The site on this universal stress protein from Halobacteria poses a mixed chemical problem. A strand offers backbone groups that need hydrogen-bonding partners, while the surface on either side intersperses nonpolar side chains with acidic and basic ones. A binder has to cover this surface without stranding polar groups away from water. All structures and effects on binding described here were computed rather than measured.

Target sequence: MDRALIIAEPTDRGRELVEIAGEMAAGSGAELVLLRVIDESEYGRDLQRKAQTSMGDVDSVDELTKRAREATAELGDEVLGEDVSYTVEVLFGDLPDDVLAKADELGCDHVFIAGEKRSPTGKVLFGDTTQSVLLNFDGPVTSLIG

Starting minibinder, 71 residues: MDIDDYFEEFEAEVTPPIPLSEGVTLTIWKNKKGKFLAEVAHEDDDSNDLYFFSKDKELLEEFVNFVKKLL

Predicted starting complex, target first:
Amino acid sequence: MDRALIIAEPTDRGRELVEIAGEMAAGSGAELVLLRVIDESEYGRDLQRKAQTSMGDVDSVDELTKRAREATAELGDEVLGEDVSYTVEVLFGDLPDDVLAKADELGCDHVFIAGEKRSPTGKVLFGDTTQSVLLNFDGPVTSLIG
Amino acid sequence: MDIDDYFEEFEAEVTPPIPLSEGVTLTIWKNKKGKFLAEVAHEDDDSNDLYFFSKDKELLEEFVNFVKKLL
Repeated sequence: MDRALIIAEPTDRGRELVEIAGEMAAGSGAELVLLRVIDESEYGRDLQRKAQTSMGDVDSVDELTKRAREATAELGDEVLGEDVSYTVEVLFGDLPDDVLAKADELGCDHVFIAGEKRSPTGKVLFGDTTQSVLLNFDGPVTSLIG
Repeated sequence: MDIDDYFEEFEAEVTPPIPLSEGVTLTIWKNKKGKFLAEVAHEDDDSNDLYFFSKDKELLEEFVNFVKKLL
């Protein structure tokens, strides 16, 4: 593992995923790319919802990207040891194709992604993004599923 | 796509389930196309489970060694 792409969601599971990637990188000397993804479709629905309420300001893509970058860097600083090299990327786009393209662009040889959730019967249920990464990424994939 | 179809490609376990620590088990599967799946499963439903997917047996062995040291 030389460079890994970690889908760093602002959740307890996303934090645990970064922790695991950091432990693996410390053993191998790999570089981590912490990727925060802003779903373009969710952003569009949020804009419509906020416009209907007249109660909130509409955040620009640039403001969202800047805050996501800062929050992800803070997460990396809190979770990763000083011996782990990492960078932060923010992607505003369409899942999952833009995630796969980013991994290829950056030369990542491993993807870390959170799964959706586990059914009560113990079957694993992947969301569309996780599923597409599993089917289409040419390297190893590590996933946390809760 | 239904992820259940993806898991149905995995047949026999490559190894018997291996206890890693109290309530934590490692299980390895292999499908007909030579893909490996390693599952680190917790009895505690509130814990996240860890999954590793690779076609490379050497990378799978590295993952297994890593998990044994982590836990």

In the starting model, the binder's fourth strand paired with the target through backbone hydrogen bonds from Asp49, Tyr51 and Phe53 to target Ile145, Ser143 and Val141, respectively. The binder's first helix lay against target Val124, Phe126, Gln131 and Leu135, and its second against target Ile20, Glu23, Met24 and Pro140. Each trial made one or two swaps in the best binder so far, called the baseline.

Trial 1 swapped Asn48 to Tyr in the loop before the pairing strand. The asparagine had hydrogen-bonded to target Arg13 and Glu16 and rested on Leu144. Predicted binding was essentially unchanged, and the swap was not kept. The tyrosine spread across target Asp12, Arg13, Glu16 and Leu144 through Gly146, and bonded to the Arg13 backbone. The added packing may only have offset the lost bond to Glu16.

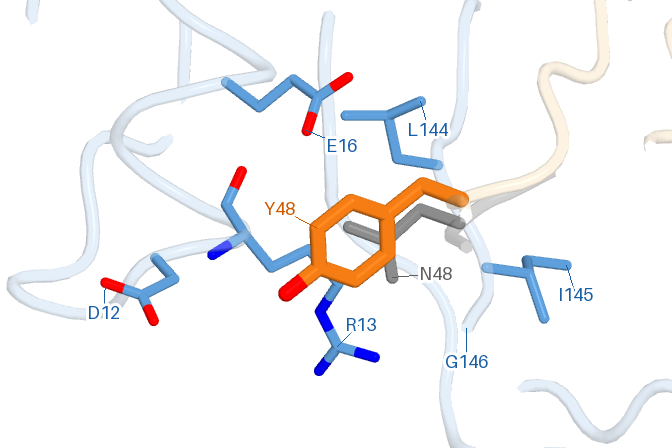
Asn48 to Tyr near target Arg13, Glu16 and Leu144, with the old side chain in gray, the new one in orange and target residues in blue. In every panel, a dashed line is a polar contact in that particular model; the text counts only contacts that most of the models share.

Trial 2 combined Glu11 to Lys, at a first-helix position with no steady target contact, and Tyr51 to Trp. The tyrosine had packed against target Val124 and Ile145 and hydrogen-bonded to Arg118. Predicted affinity rose, and both swaps entered the baseline. The tryptophan kept the packing and backbone pairing but lacked the Arg118 bond, while binder Asp49 gained a salt bridge to target Lys117. Lys11 made no steady contact. The larger ring plausibly covered the nonpolar patch better, although neither swap was tested alone.

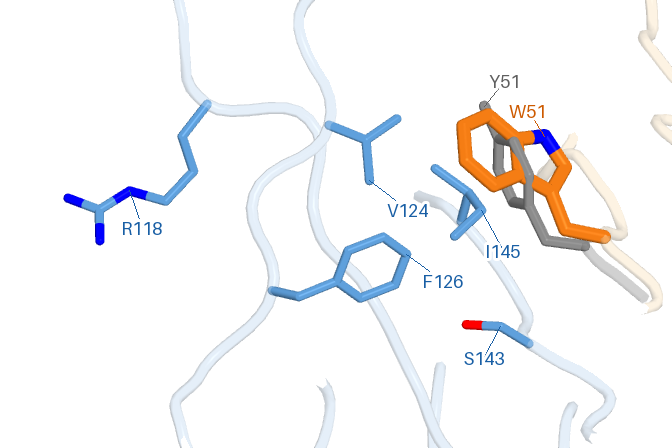
Tyr51 to Trp among target Arg118, Val124, Phe126 and Ile145.

Trial 3 swapped Phe7 to Leu in the first helix, where the ring had leaned on target Phe126. Predicted binding was stronger, and the leucine was carried forward. It only grazed Phe126, and binder Asn48 gained contact with target Ile145. A smaller residue may have left more room for the binder's new Trp51, but the contacts did not establish this.

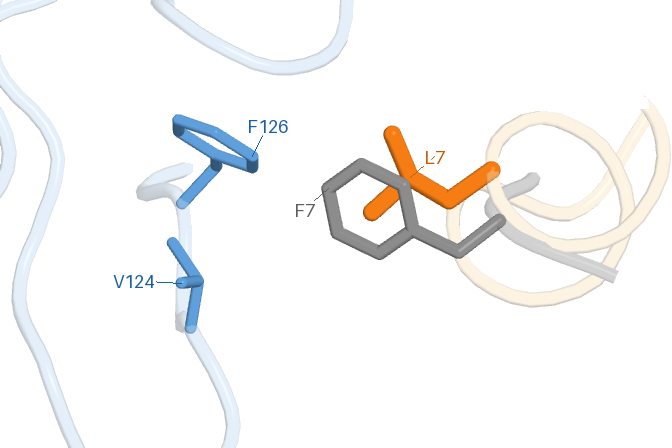
Phe7 to Leu beside target Val124 and Phe126.

Trial 4 paired Thr25 to Ile, in the second strand, with Glu39 to Met, in the third. Neither original residue touched the target consistently. Predicted affinity fell, so the baseline stood. The replacements also lacked steady contacts, while binder Asn48 lost its hold on target Glu16, Leu144 and Ile145. Any effect was probably indirect.

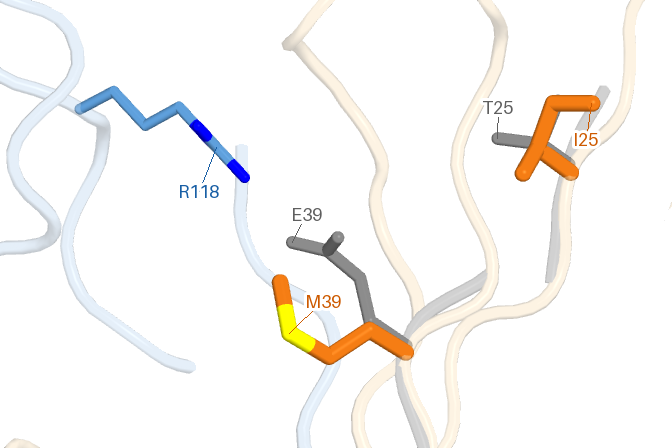
Glu39 to Met and Thr25 to Ile, with target Arg118.

Trial 5 made the swaps Ala41 to Glu, at a third-strand position out of contact with the target, and Leu70 to Lys. The leucine, in the second helix, had rested against target Glu23. The predicted effect was neutral, and neither was retained. Lys70 formed a salt bridge with Glu23, and Glu41 made no steady contact. Binder Asn48 lost the same contacts as in trial 4, so their loss alone was a poor explanation for that earlier decline.

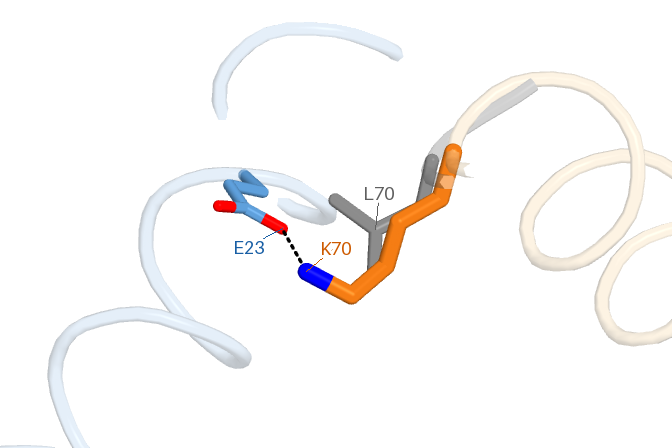
Leu70 to Lys next to target Glu23.

Trial 6 again replaced the leucine lying on target Glu23, combining Leu70 to Lys with Ile28 to Val at a second-strand position without steady contact. Predicted affinity held level, and the baseline remained. The salt bridge reappeared, Val28 stayed off the target, and binder Tyr6 lost its packing on target Leu134. An ion pair near the edge of an interface competes with water, which may be why this one brought no evident gain.

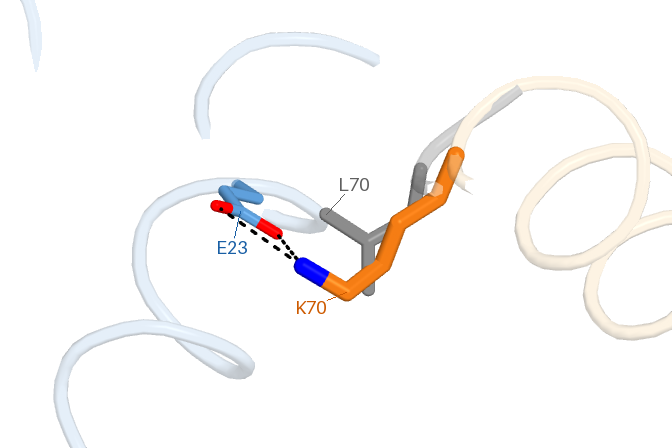
Leu70 to Lys shown with target Glu23.

Trial 7 swapped Asp5 to Glu at a first-helix position that had no lasting target contact. Predicted binding stayed about the same, and the swap was dropped. The glutamate preserved the charge and likewise did not engage the target.

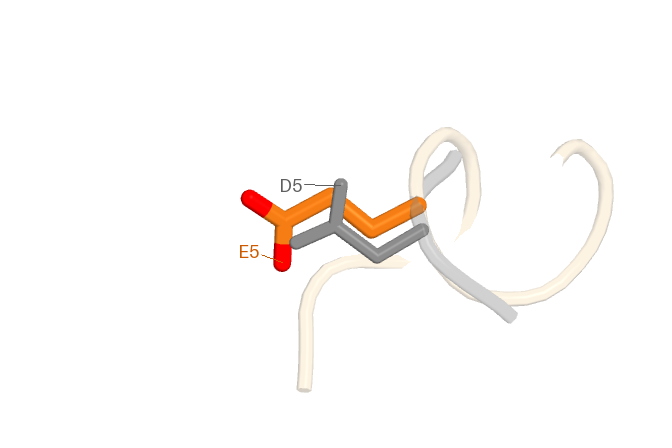
Asp5 to Glu, with no target residue close enough to be drawn.

Trial 8 altered the second helix with Phe66 to Leu and Leu70 to Arg. The phenylalanine had covered target Ile20, Glu23 and Met24, and the leucine had touched Glu23. Predicted binding was weaker, and both swaps were discarded. Arg70 formed salt bridges with target Glu16 and Glu23, but Leu66 did not reach Ile20, and binder Asp4 lost its salt bridge to target Lys123. Since position 70 had tolerated lysine, removal of the ring was the likelier cause.

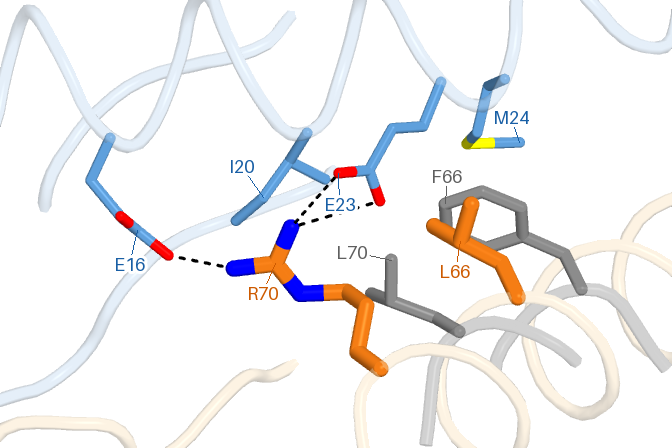
Phe66 to Leu and Leu70 to Arg facing target Glu16, Ile20, Glu23 and Met24.

Trial 9 introduced Trp51 to Leu and Phe53 to Val on the pairing strand. In the baseline, the tryptophan lay against target Val124, Phe126 and Ile145, and the phenylalanine against Leu134 and Val141. Predicted affinity decreased, and the aromatics stayed. Both replacements kept their backbone hydrogen bonds, but of that packing only the contact between Leu51 and target Ile145 survived. Binder Asp49 moved from target Lys117 to Arg118, which binder Glu39 also engaged. Backbone pairing and salt bridges apparently could not replace the lost nonpolar coverage.

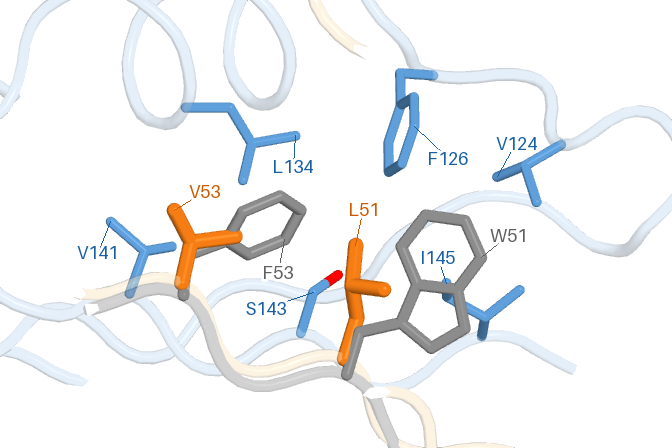
Trp51 to Leu and Phe53 to Val near target Val124, Phe126, Leu134, Val141 and Ile145.

Trial 10 swapped Leu70 to Ile, again at the residue resting on target Glu23. There was no appreciable change in predicted affinity, and leucine was retained. The isoleucine only brushed Glu23, suggesting that close packing here mattered little.

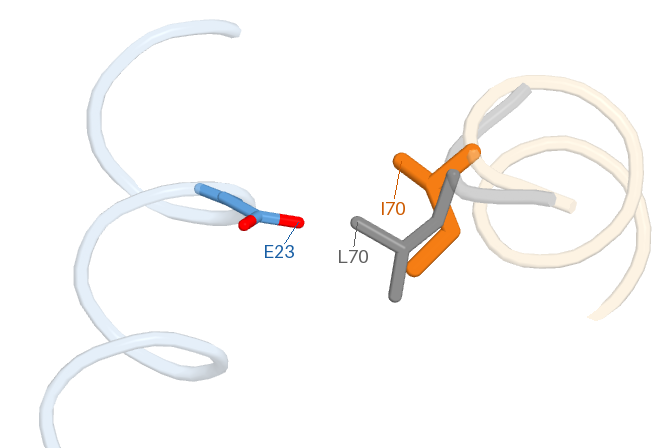
Leu70 to Ile beside target Glu23.

Trial 11 combined Ile3 to Val in the first helix with Lys35 to Arg in the third strand. The isoleucine had packed against target Gln131, Leu134 and Leu135, while the lysine had lightly touched Leu134 and Phe137. The predicted effect was negative, and the pair was set aside. Val3 contacted target Phe126 and Gln131 but neither leucine, and Arg35 merely skimmed Phe137 and Gly139. The shorter side chain at position 3 was the more plausible cause, though it was not isolated.

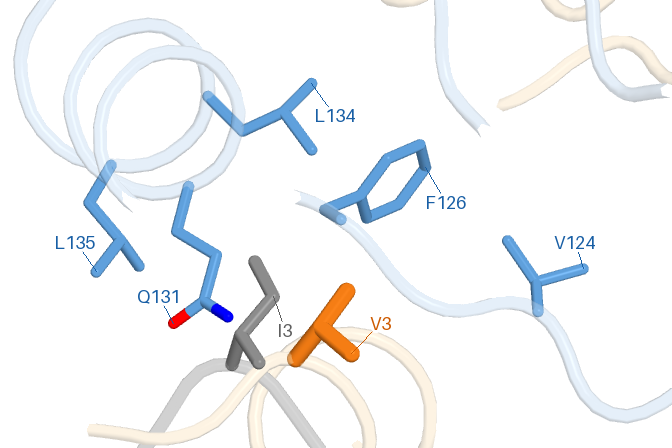
Ile3 to Val among target Phe126, Gln131, Leu134 and Leu135.

Trial 12 made the swaps Asp45 to Pro and Ser47 to Glu in the loop preceding the pairing strand. Neither residue had a steady target contact. Predicted affinity increased, and both joined the baseline. The new residues also stayed off the target, and binder Asn48 lost contact with target Ile145, so the contacts did not account for the gain. Proline restricts the backbone and may have steadied the loop, but its contribution could not be separated from the glutamate's.

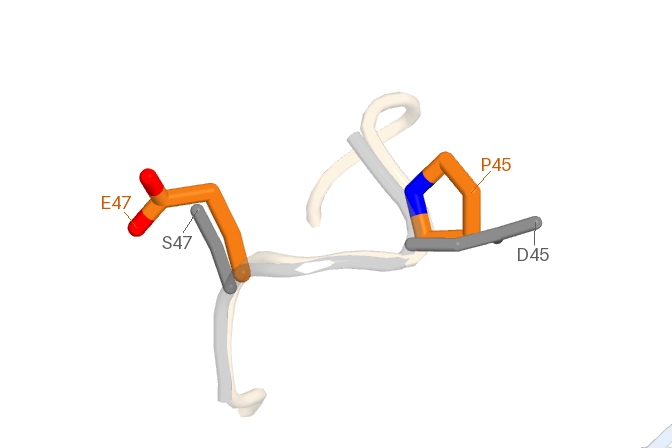
Asp45 to Pro and Ser47 to Glu, with no target residue near enough to be shown.

Trial 13 swapped Leu50 to Ala on the pairing strand, where the leucine had nestled against target Ile20, Thr142 and Leu144. Predicted binding was far weaker, and the swap was rejected. The alanine made only glancing contact with target Ser143 and Leu144. Binder Asn48 also lost its packing on target Leu144 and Gly146, and binder Asp49 shifted from target Lys117 to Arg118. A methyl group probably left a hydrophobic hollow unfilled and unsettled its neighbors.

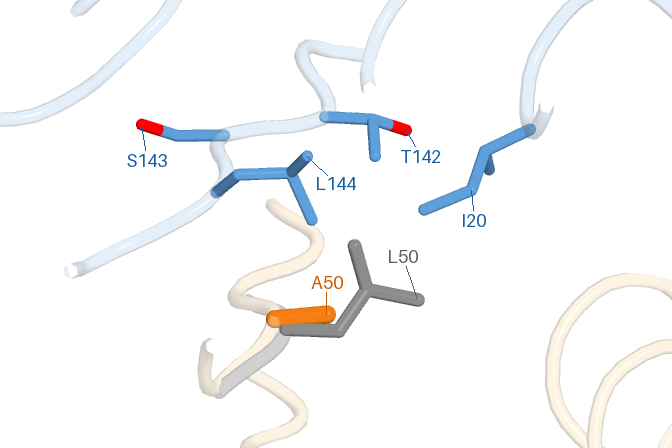
Leu50 to Ala near target Ile20, Thr142, Ser143 and Leu144.

Trial 14 paired Asp4 to Leu with Asp49 to Tyr. These aspartates had formed salt bridges with target Lys123 and Lys117, respectively. Predicted affinity fell sharply, and the baseline was kept. Leu4 had no steady contact, while Tyr49 packed against target Lys117 and Ile145 and kept its backbone pairing. Lys117 gained hydrogen bonds to the backbone of binder Pro45 and Glu47. The lost charge pairing was the likely cause, although the share of each swap was unknown.

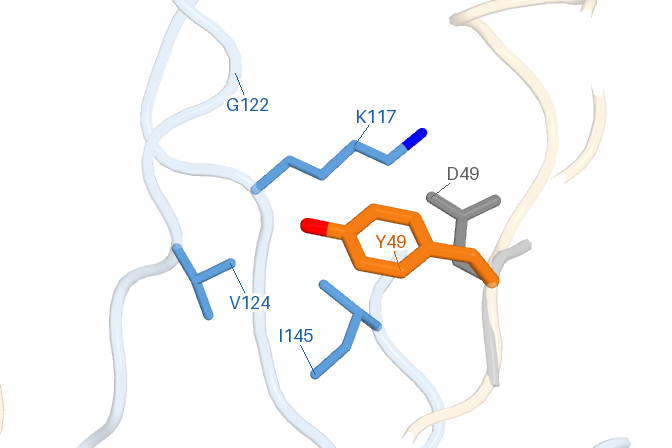
Asp49 to Tyr beside target Lys117, Val124 and Ile145.

Trial 15 combined Asn48 to His with Phe52 to Leu. The asparagine had hydrogen-bonded to target Glu16 and touched Leu144 and Gly146, and the phenylalanine had lain against His110 and Pro140. Predicted binding was weaker, so neither swap was adopted. His48 kept the Glu16 bond and broadened its packing, whereas Leu52 only grazed the ring's former partners. Binder Tyr6 lost a hydrogen bond to the target Leu134 backbone, and binder Phe53 lost its packing on target Val141. Because position 48 had accepted tyrosine, suspicion fell mainly on position 52.

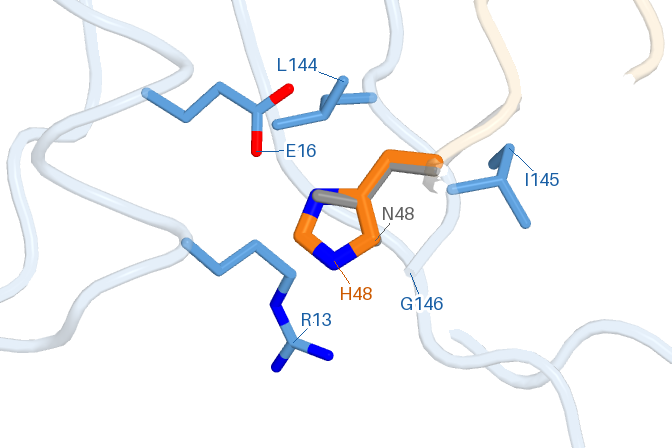
Asn48 to His near target Arg13, Glu16 and Leu144.

Trial 16 introduced Leu50 to Gln and Phe66 to Tyr. Both original residues had touched target Ile20, with the leucine also covering Thr142 and Leu144, and the phenylalanine Glu23 and Met24. The predicted effect was strongly negative, and both swaps were discarded. Gln50 retained only Thr142. Tyr66 kept its packing on Glu23 and Met24 and hydrogen-bonded to Glu23, but neither residue reached Ile20. A polar amide in the hydrophobic hollow probably did much of the damage, in line with the alanine result, though the tyrosine may have contributed.

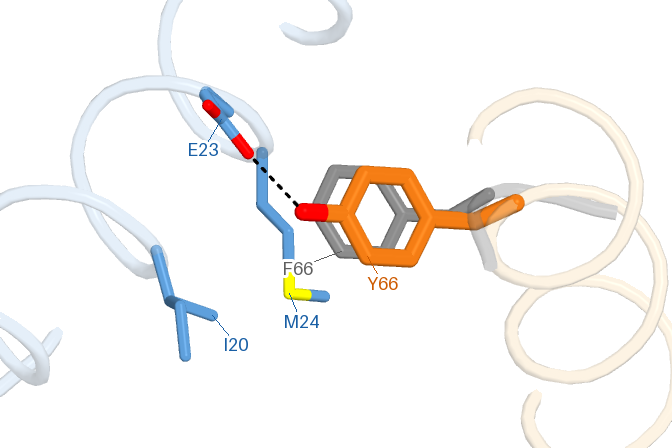
Phe66 to Tyr facing target Ile20, Glu23 and Met24.

The best design overall was the baseline from trial 12, carrying Phe7 to Leu, Glu11 to Lys, Asp45 to Pro, Ser47 to Glu and Tyr51 to Trp. Its predicted binding was far stronger than that of the starting design, and its interface was modelled with confidence.

Final sequence: MDIDDYLEEFKAEVTPPIPLSEGVTLTIWKNKKGKFLAEVAHEDPDENDLWFFSKDKELLEEFVNFVKKLL

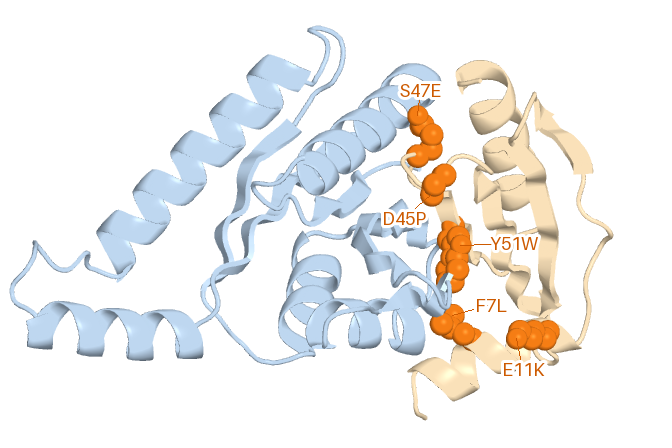
The final complex, with the target in pale blue, the binder in pale orange and side chains that differ from the start as orange spheres.

The predictions favored a binder strand paired with target Val141, Ser143 and Ile145 and bearing large nonpolar side chains. The clearest requirement was binder Leu50 against target Ile20, Thr142 and Leu144. Paired swaps also supported aromatics at binder positions 51, over target Val124, Phe126 and Ile145; 52, over His110 and Pro140; and 53, over Leu134 and Val141. On the flanks, the favored design placed Phe66 on target Ile20 and Met24, Ile3 on target Leu134 and Leu135, and the acidic Asp4 and Asp49 opposite target Lys123 and Lys117. Leucine was preferred to phenylalanine at binder position 7, and Pro45 with Glu47 suited the loop.

Binder positions 5, 48 and 70 appeared tolerant, and salt bridges to target Glu23 brought no predicted gain. The changes to avoid, by these predictions, were a small or polar residue at position 50, smaller replacements for the aromatics at 51 to 53 and 66, loss of contact with target Ile20, and removal of both aspartates facing the target's lysines.